Scientist: The target is a JAB domain-containing protein from Pseudomonadota.

Target sequence: MSEVTISDLASRYEHDLAAPERCGFVLPDGSVVEVQNICHEPADGFDIAAEDLLKYEDNAIASWHTHTGTDCNLTRDDLASFLNYPHLHHYIVGSDGVACYAVEQGRVVRAATYSSSRHAEEHPLRAD

Starting minibinder: QKTLRARVRLRAPTISSVSLENQSGEDVEADVIVESPEDPDVVDVEIYVDADDFEEGEIYFMTFYDANGDPVADVLLMLSNGELEANVLER

Co-folded model of the target and the binder:
Amino acid sequence: MSEVTISDLASRYEHDLAAPERCGFVLPDGSVVEVQNICHEPADGFDIAAEDLLKYEDNAIASWHTHTGTDCNLTRDDLASFLNYPHLHHYIVGSDGVACYAVEQGRVVRAATYSSSRHAEEHPLRAD
Amino acid sequence: QKTLRARVRLRAPTISSVSLENQSGEDVEADVIVESPEDPDVVDVEIYVDADDFEEGEIYFMTFYDANGDPVADVLLMLSNGELEANVLER
């Protein structure tokens, strides 16, 4: 499931990480649903309307969102958001690939990644 | 007791202090060595932490501050397969 979802999200969004951040859900049948980002500053975050949360949150198996022109690393804002929805997996689509995060015992952990080879050199210096 | 090491290059001209927190906001000890190469907009940082303070796969938040106490760089730390990963977040 997560490898197929990662590949689907990468093929759909990895090539278009312009503002605004895009977001949505993954349903139990694996389909990817996009919803409107209603964030006041949508280049740097996302918010989902209560109507869309009511429609999808309890039935979805995952959330997803894009980062505008940057990596798929977890941010503090994402951490806070993901902890509020511990029943979902959470996918972040970034310039360096797609990462899947899970909530385990009140902590966010990285469960899977799909890395773009173009950005392999963004890791810290590994000299010596 | 095992010390884990990572190195990062930050686009941050000055660094006066650092914090490292787990996801509960609790402080985690870290030692850093900051080196200033000839480029005045860049610093090289070596990060040292205790493996006993880290859980495999869990993400930790390191923030670097200038002399005014303003944040100037953010780094994620994660223990992965026995090695410390450090990822500089874009600001």

Every structure and binding effect here is a computer prediction, not a measurement.

Is there any binding benefit from Q23F/I59L/F61A? The binder's Gln23 lies against target Leu79, Arg107 and Val108, hydrogen-bonding to the Val108 backbone. Its Ile59 contacts target Leu74 and Tyr101, and its Phe61 covers target Arg76 and Leu79.

Colleague: None. It's a large predicted liability, and no reliable complex emerges. Phenylalanine cannot make glutamine's hydrogen bond, and alanine removes an aromatic ring, so either could be responsible. We keep the starting design as the template.

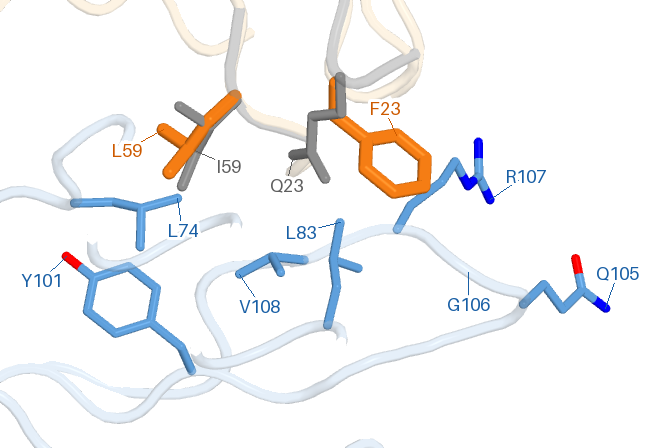
I59L and Q23F on the template's pose near target Leu74, Tyr101, Arg107 and Val108, with old side chains gray, new ones orange and target residues blue. Dashes in these pictures mark polar contacts in a single prediction; some don't hold up in repeat predictions, and the text doesn't count them.

Scientist: What's your verdict on V8M/Q23E/E85K: help, hindrance or neither? Besides Gln23, it changes binder Val8, which has no regular target contact, and Glu85, which forms a salt bridge with target Arg110.

Colleague: A major predicted hindrance, with no dependable pose. Glutamate lacks glutamine's hydrogen-bond donor, and lysine would put positive charge beside Arg110. Both are plausible causes.

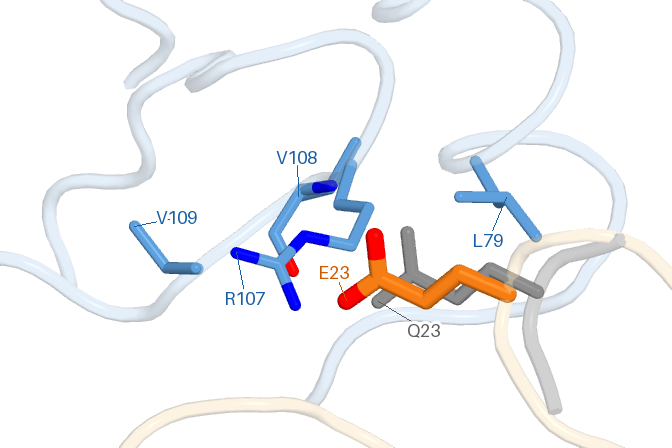
Q23E laid onto the template's pose, with target Leu79, Arg107 and Val108.

Scientist: Should S24D/D31E/M78I be avoided? Binder Ser24 and Asp31 make no lasting target contact, while Met78 rests against target Arg110.

Colleague: No, it greatly boosts predicted binding and becomes the template. Asp24 forms a salt bridge with target Arg107, Ile78 keeps the Arg110 contact, and Glu31 stays out of the interface. Binder Ile59 also reaches target Val108, and Asn87 hydrogen-bonds to target Asn73. The new charge pair is an appealing explanation, though it isn't tested alone.

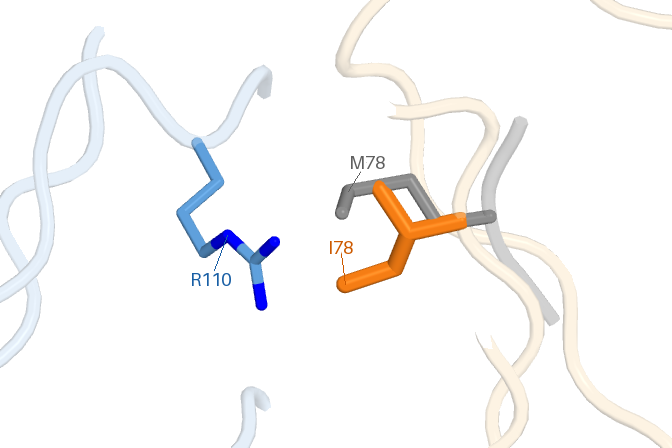
M78I beside target Arg110.

Scientist: Does G57W/E85S leave affinity intact? Binder Gly57, in a loop, makes a backbone-to-backbone hydrogen bond with target Arg110, the partner of Glu85.

Colleague: No, predicted affinity drops sharply. Trp57 keeps that bond and reaches target Glu121, Glu122 and His123, but Ser85 loses the salt bridge. The binder shifts, and its Ile59 leaves target Val108 and Val109. The added surface apparently cannot make up for those losses.

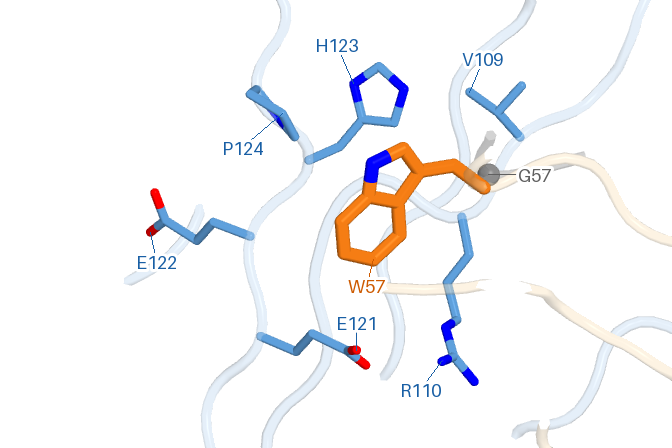
G57W with target Arg110, Glu121, Glu122 and His123.

Scientist: Does R11A/E58Q hurt binding? Binder Arg11 has no consistent target contact, and Glu58 lies along target Arg107 in a salt bridge.

Colleague: Yes, it hurts predicted binding. Ala11 makes no contact either, and Gln58 only grazes target Arg107 and Val109. The pose moves, and binder Leu76 loses target Asn73. Glutamine is close to glutamate in size, so the missing charge probably matters.

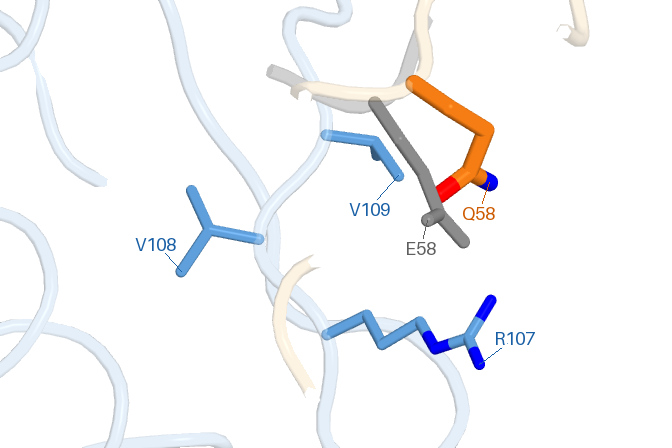
E58Q near target Arg107, Val108 and Val109.

Scientist: Any benefit from G57S/E85F? These binder positions hold the backbone bond and a salt bridge to target Arg110.

Colleague: None. Predicted binding is far weaker, and the binder has no trustworthy placement. Phenylalanine cannot supply the negative charge, and serine may restrict a loop conformation that glycine allows.

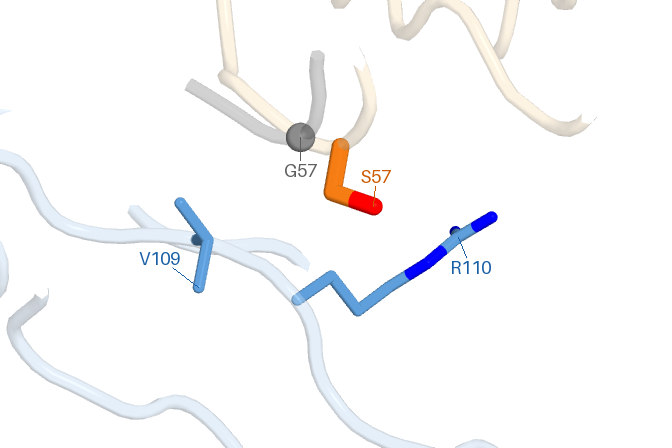
G57S near target Val109 and Arg110.

Scientist: How would you judge F61H/E90K? In the template, binder Phe61 covers target Thr75, Arg76 and Leu79, while Glu90 touches and hydrogen-bonds to target Thr70.

Colleague: A severe hindrance in the predictions, leaving the pose uncertain. Histidine is smaller and more polar than phenylalanine, which may suit that greasy contact poorly. Lysine could also break the Thr70 bond.

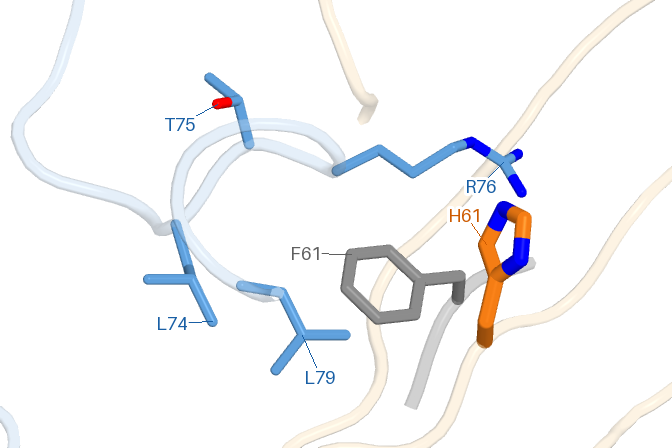
F61H with target Thr75, Arg76 and Leu79.

Scientist: Should we avoid E21Q/E58N/L76I? Binder Glu21 pairs with target Arg76, and Glu58 with target Arg107. The binder's Leu76 sits against target Asn73 and Leu74.

Colleague: Yes, predicted binding drops. Gln21 just brushes target Arg76, Asn58 skims Arg107 and Val109, and Ile76 hardly reaches Leu74. Binder Ile59 loses target Val108 too. Neutral amides cannot form salt bridges, a likely cost, and isoleucine's different branching may add to it.

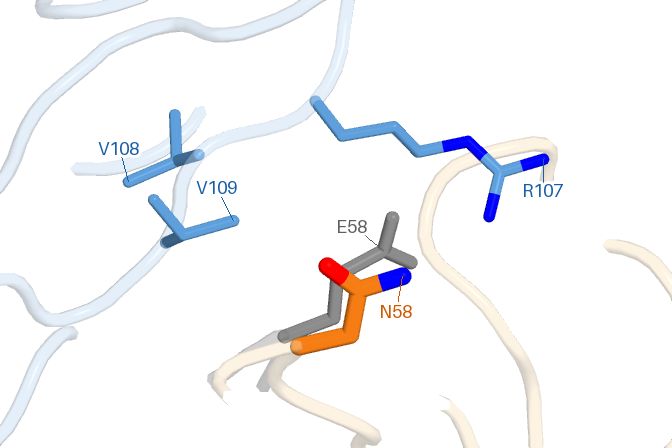
E58N near target Arg107 and Val109.

Scientist: Does affinity survive L10H/Q23M? Binder Leu10 has no regular target contact, and Gln23 still hydrogen-bonds to the backbone of target Val108.

Colleague: No, predicted affinity falls steeply, with no credible complex. Methionine has roughly glutamine's reach but lacks its amide, which suggests that filling the space isn't enough. Histidine in the binder's first strand could also disturb the fold.

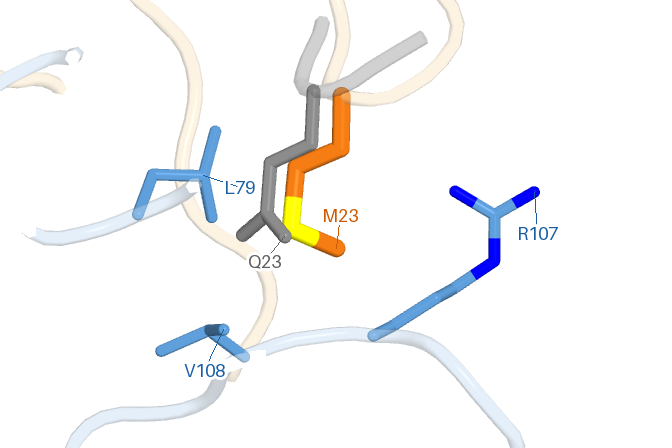
Q23M with target Leu79, Arg107 and Val108.

Scientist: Does Q23I/L89M/E90R harm binding? Along with Gln23, it replaces binder Leu89, which contacts target Asn73, and Glu90, the partner of target Thr70.

Colleague: Yes, it badly hurts predicted binding, and the pose is unresolved. Isoleucine cannot make the side-chain bond to target Val108, and arginine reverses the charge beside Thr70. Every Gln23 replacement so far accompanies a large loss, though always with other mutations.

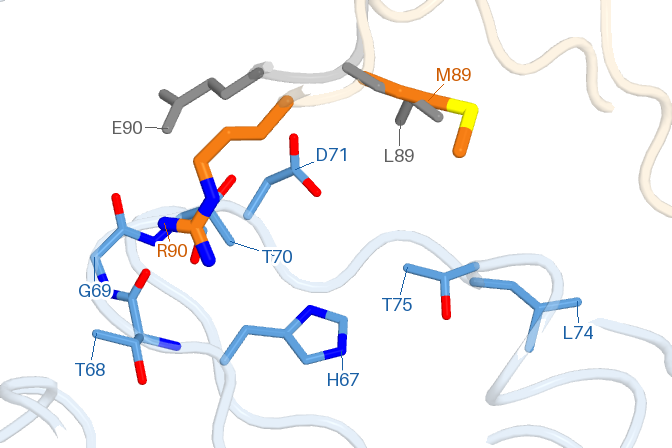
L89M and E90R laid onto the template's pose, near target Thr70, Asp71 and Leu74.

Scientist: Is there any benefit from N87T/V88H? Binder Asn87 lies against target Asn73 and hydrogen-bonds to it, while Val88 only grazes target Asp71.

Colleague: None. It's a heavy predicted liability. Thr87 scarcely reaches Asn73, His88 still only grazes Asp71, and binder Ile59 loses target Val109. Threonine may be too short to replace the amide, but these modest changes don't fully explain so large a drop.

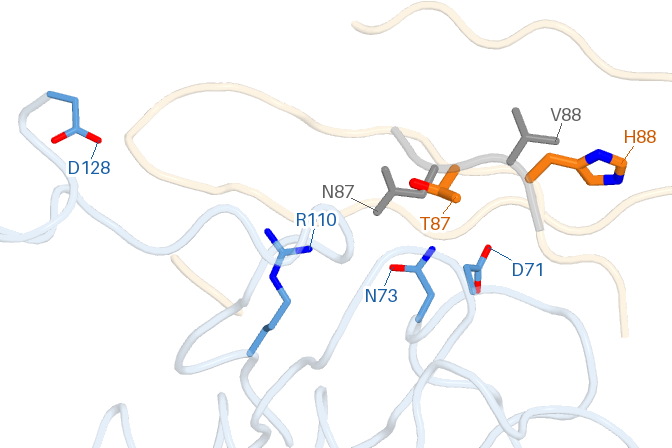
N87T and V88H near target Asp71 and Asn73.

Scientist: Is E56I/E85V a help, a hindrance or neither? Binder Glu56 lightly touches target Val109, and Glu85 pairs with target Arg110.

Colleague: A big predicted hindrance, with no convincing pose. Valine joins lysine, serine and phenylalanine as replacements for Glu85 in much poorer designs. None is isolated, but all remove the negative charge facing Arg110.

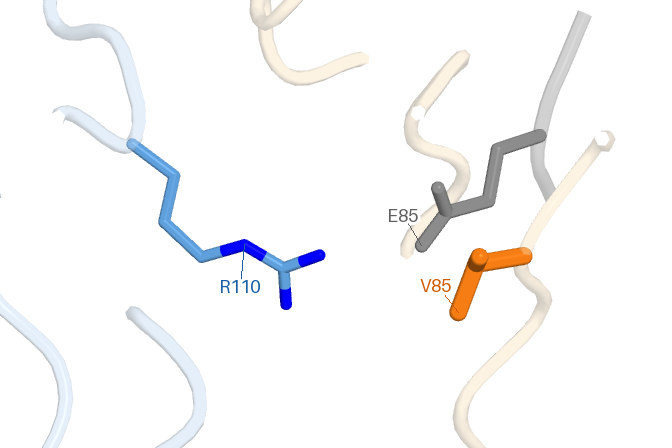
E85V beside target Arg110.

Scientist: Should T63D/D74I be avoided? Binder Thr63 and Asp74 sit on neighbouring strands, and neither has a lasting target contact.

Colleague: No, it boosts predicted binding and is the new template. Asp63 forms a salt bridge with target Arg76, which Ile74 lightly touches. The pose shifts, and binder Ile59 gains target Leu79 while losing Val109. Binder Glu21 gives up its bridge to Arg76, and Asn87 its hydrogen bond to target Asn73. Arg76 may be better served from position 63, although Ile74 could contribute by favouring the strand.

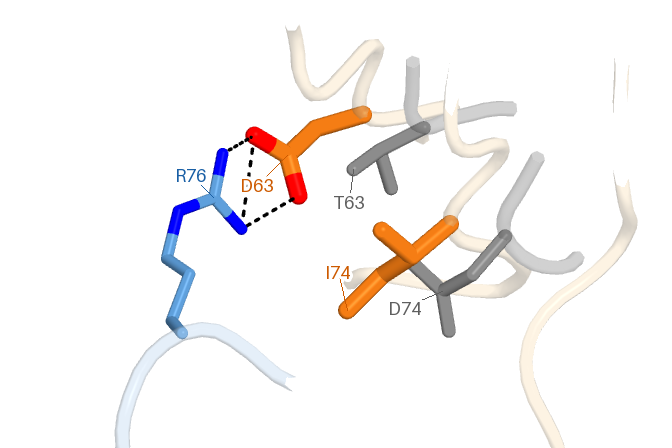
T63D and D74I near target Arg76.

Scientist: Does F61V/L76I leave affinity intact? Binder Phe61 still covers target Thr75, Arg76 and Leu79, and binder Leu76 meets target Asn73 and Leu74.

Colleague: No, predicted affinity drops a long way, and no dependable pose remains. Both replacements are hydrophobic, so shape probably matters too. Valine, like alanine and histidine, offers less nonpolar surface than phenylalanine, and Ile76 made only faint contact earlier.

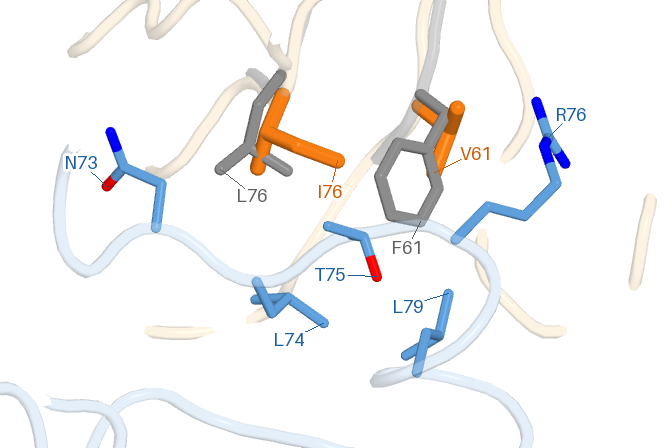
F61V and L76I with target Asn73, Leu74, Thr75, Arg76 and Leu79.

Scientist: Does E58A/I59N hurt binding? Binder Glu58 pairs with target Arg107, and Ile59 now nestles among target Leu74, Leu79, Tyr101 and Val108.

Colleague: Yes, it hurts predicted binding greatly. Ala58 loses contact, and Asn59 keeps only Leu74. Elsewhere on the binder, Glu55 pairs with Arg107, Phe61 takes up the Leu74 contact that Leu76 loses, and Asn87 regains its bond to target Asn73. These evidently don't compensate. Removing the charge at 58 and putting a polar amide in a hydrophobic patch are both likely costs.

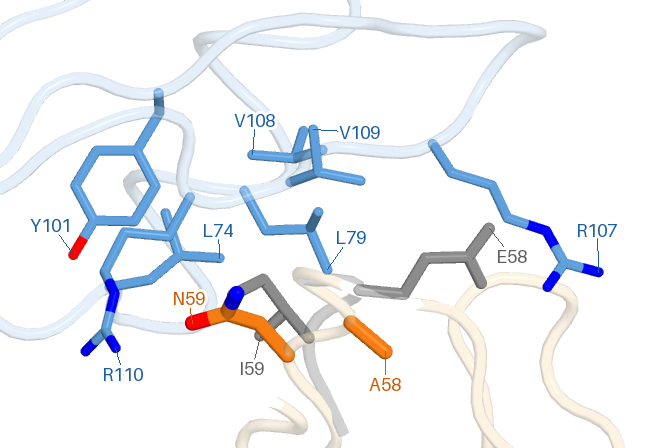
E58A and I59N with target Leu74, Leu79, Tyr101, Arg107 and Val108.

Scientist: Any binding benefit from I59A/S80D? Binder Ile59 occupies that same patch, and Ser80 only brushes target Arg110.

Colleague: Yes, a predicted benefit, and both mutations are carried forward. Asp80 forms a salt bridge with Arg110. Ala59 only skims target Leu74 and Val108, while binder Phe61 gains contact with Leu74. The new bridge may outweigh the lost packing, or alanine may leave useful room. Either way, a large side chain at 59 appears dispensable here.

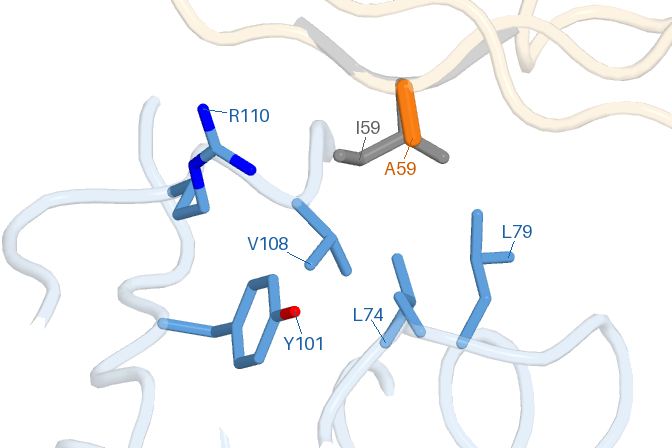
I59A with target Leu74, Leu79, Tyr101 and Val108.

Scientist: Which design is best overall?

Colleague: That one, combining S24D/D31E/I59A/T63D/D74I/M78I/S80D. It is predicted to bind far better than the start, with a confidently modelled interface.

Final sequence: QKTLRARVRLRAPTISSVSLENQDGEDVEAEVIVESPEDPDVVDVEIYVDADDFEEGEAYFMDFYDANGDPVAIVLLILDNGELEANVLER

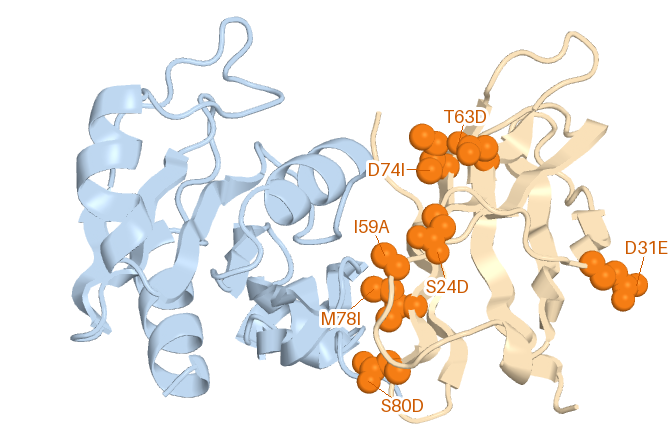
The whole final complex, with the target pale blue, the binder pale orange and side chains that differ from the start as orange spheres.

Scientist: So what does this target want from a binder?

Colleague: The predictions favor acidic side chains facing its arginines: binder Asp24 and Glu58 at Arg107, Asp63 at Arg76, and Asp80 and Glu85 at Arg110. Each improved design places a new aspartate against one of them.

They also favor the binder's Gln23 amide bonding to the target's Val108 backbone, and Gly57 bonding to the Arg110 backbone. For packing, binder Phe61 spreads its ring over target Leu74, Thr75, Arg76 and Leu79, and binder Ile78 rests on Arg110. Binder Leu76, Asn87 and Leu89 surround target Asn73, with Leu76 also meeting Leu74. Position 59 can be as small as alanine, at least alongside Asp80.

Since mutations always come in groups, individual blame is inferred. Still, the predictions argue against removing the charge at binder positions 58 or 85, replacing Gln23 or Gly57, shrinking Phe61, putting isoleucine at 76, asparagine at 59 or threonine at 87, or making position 90 positive.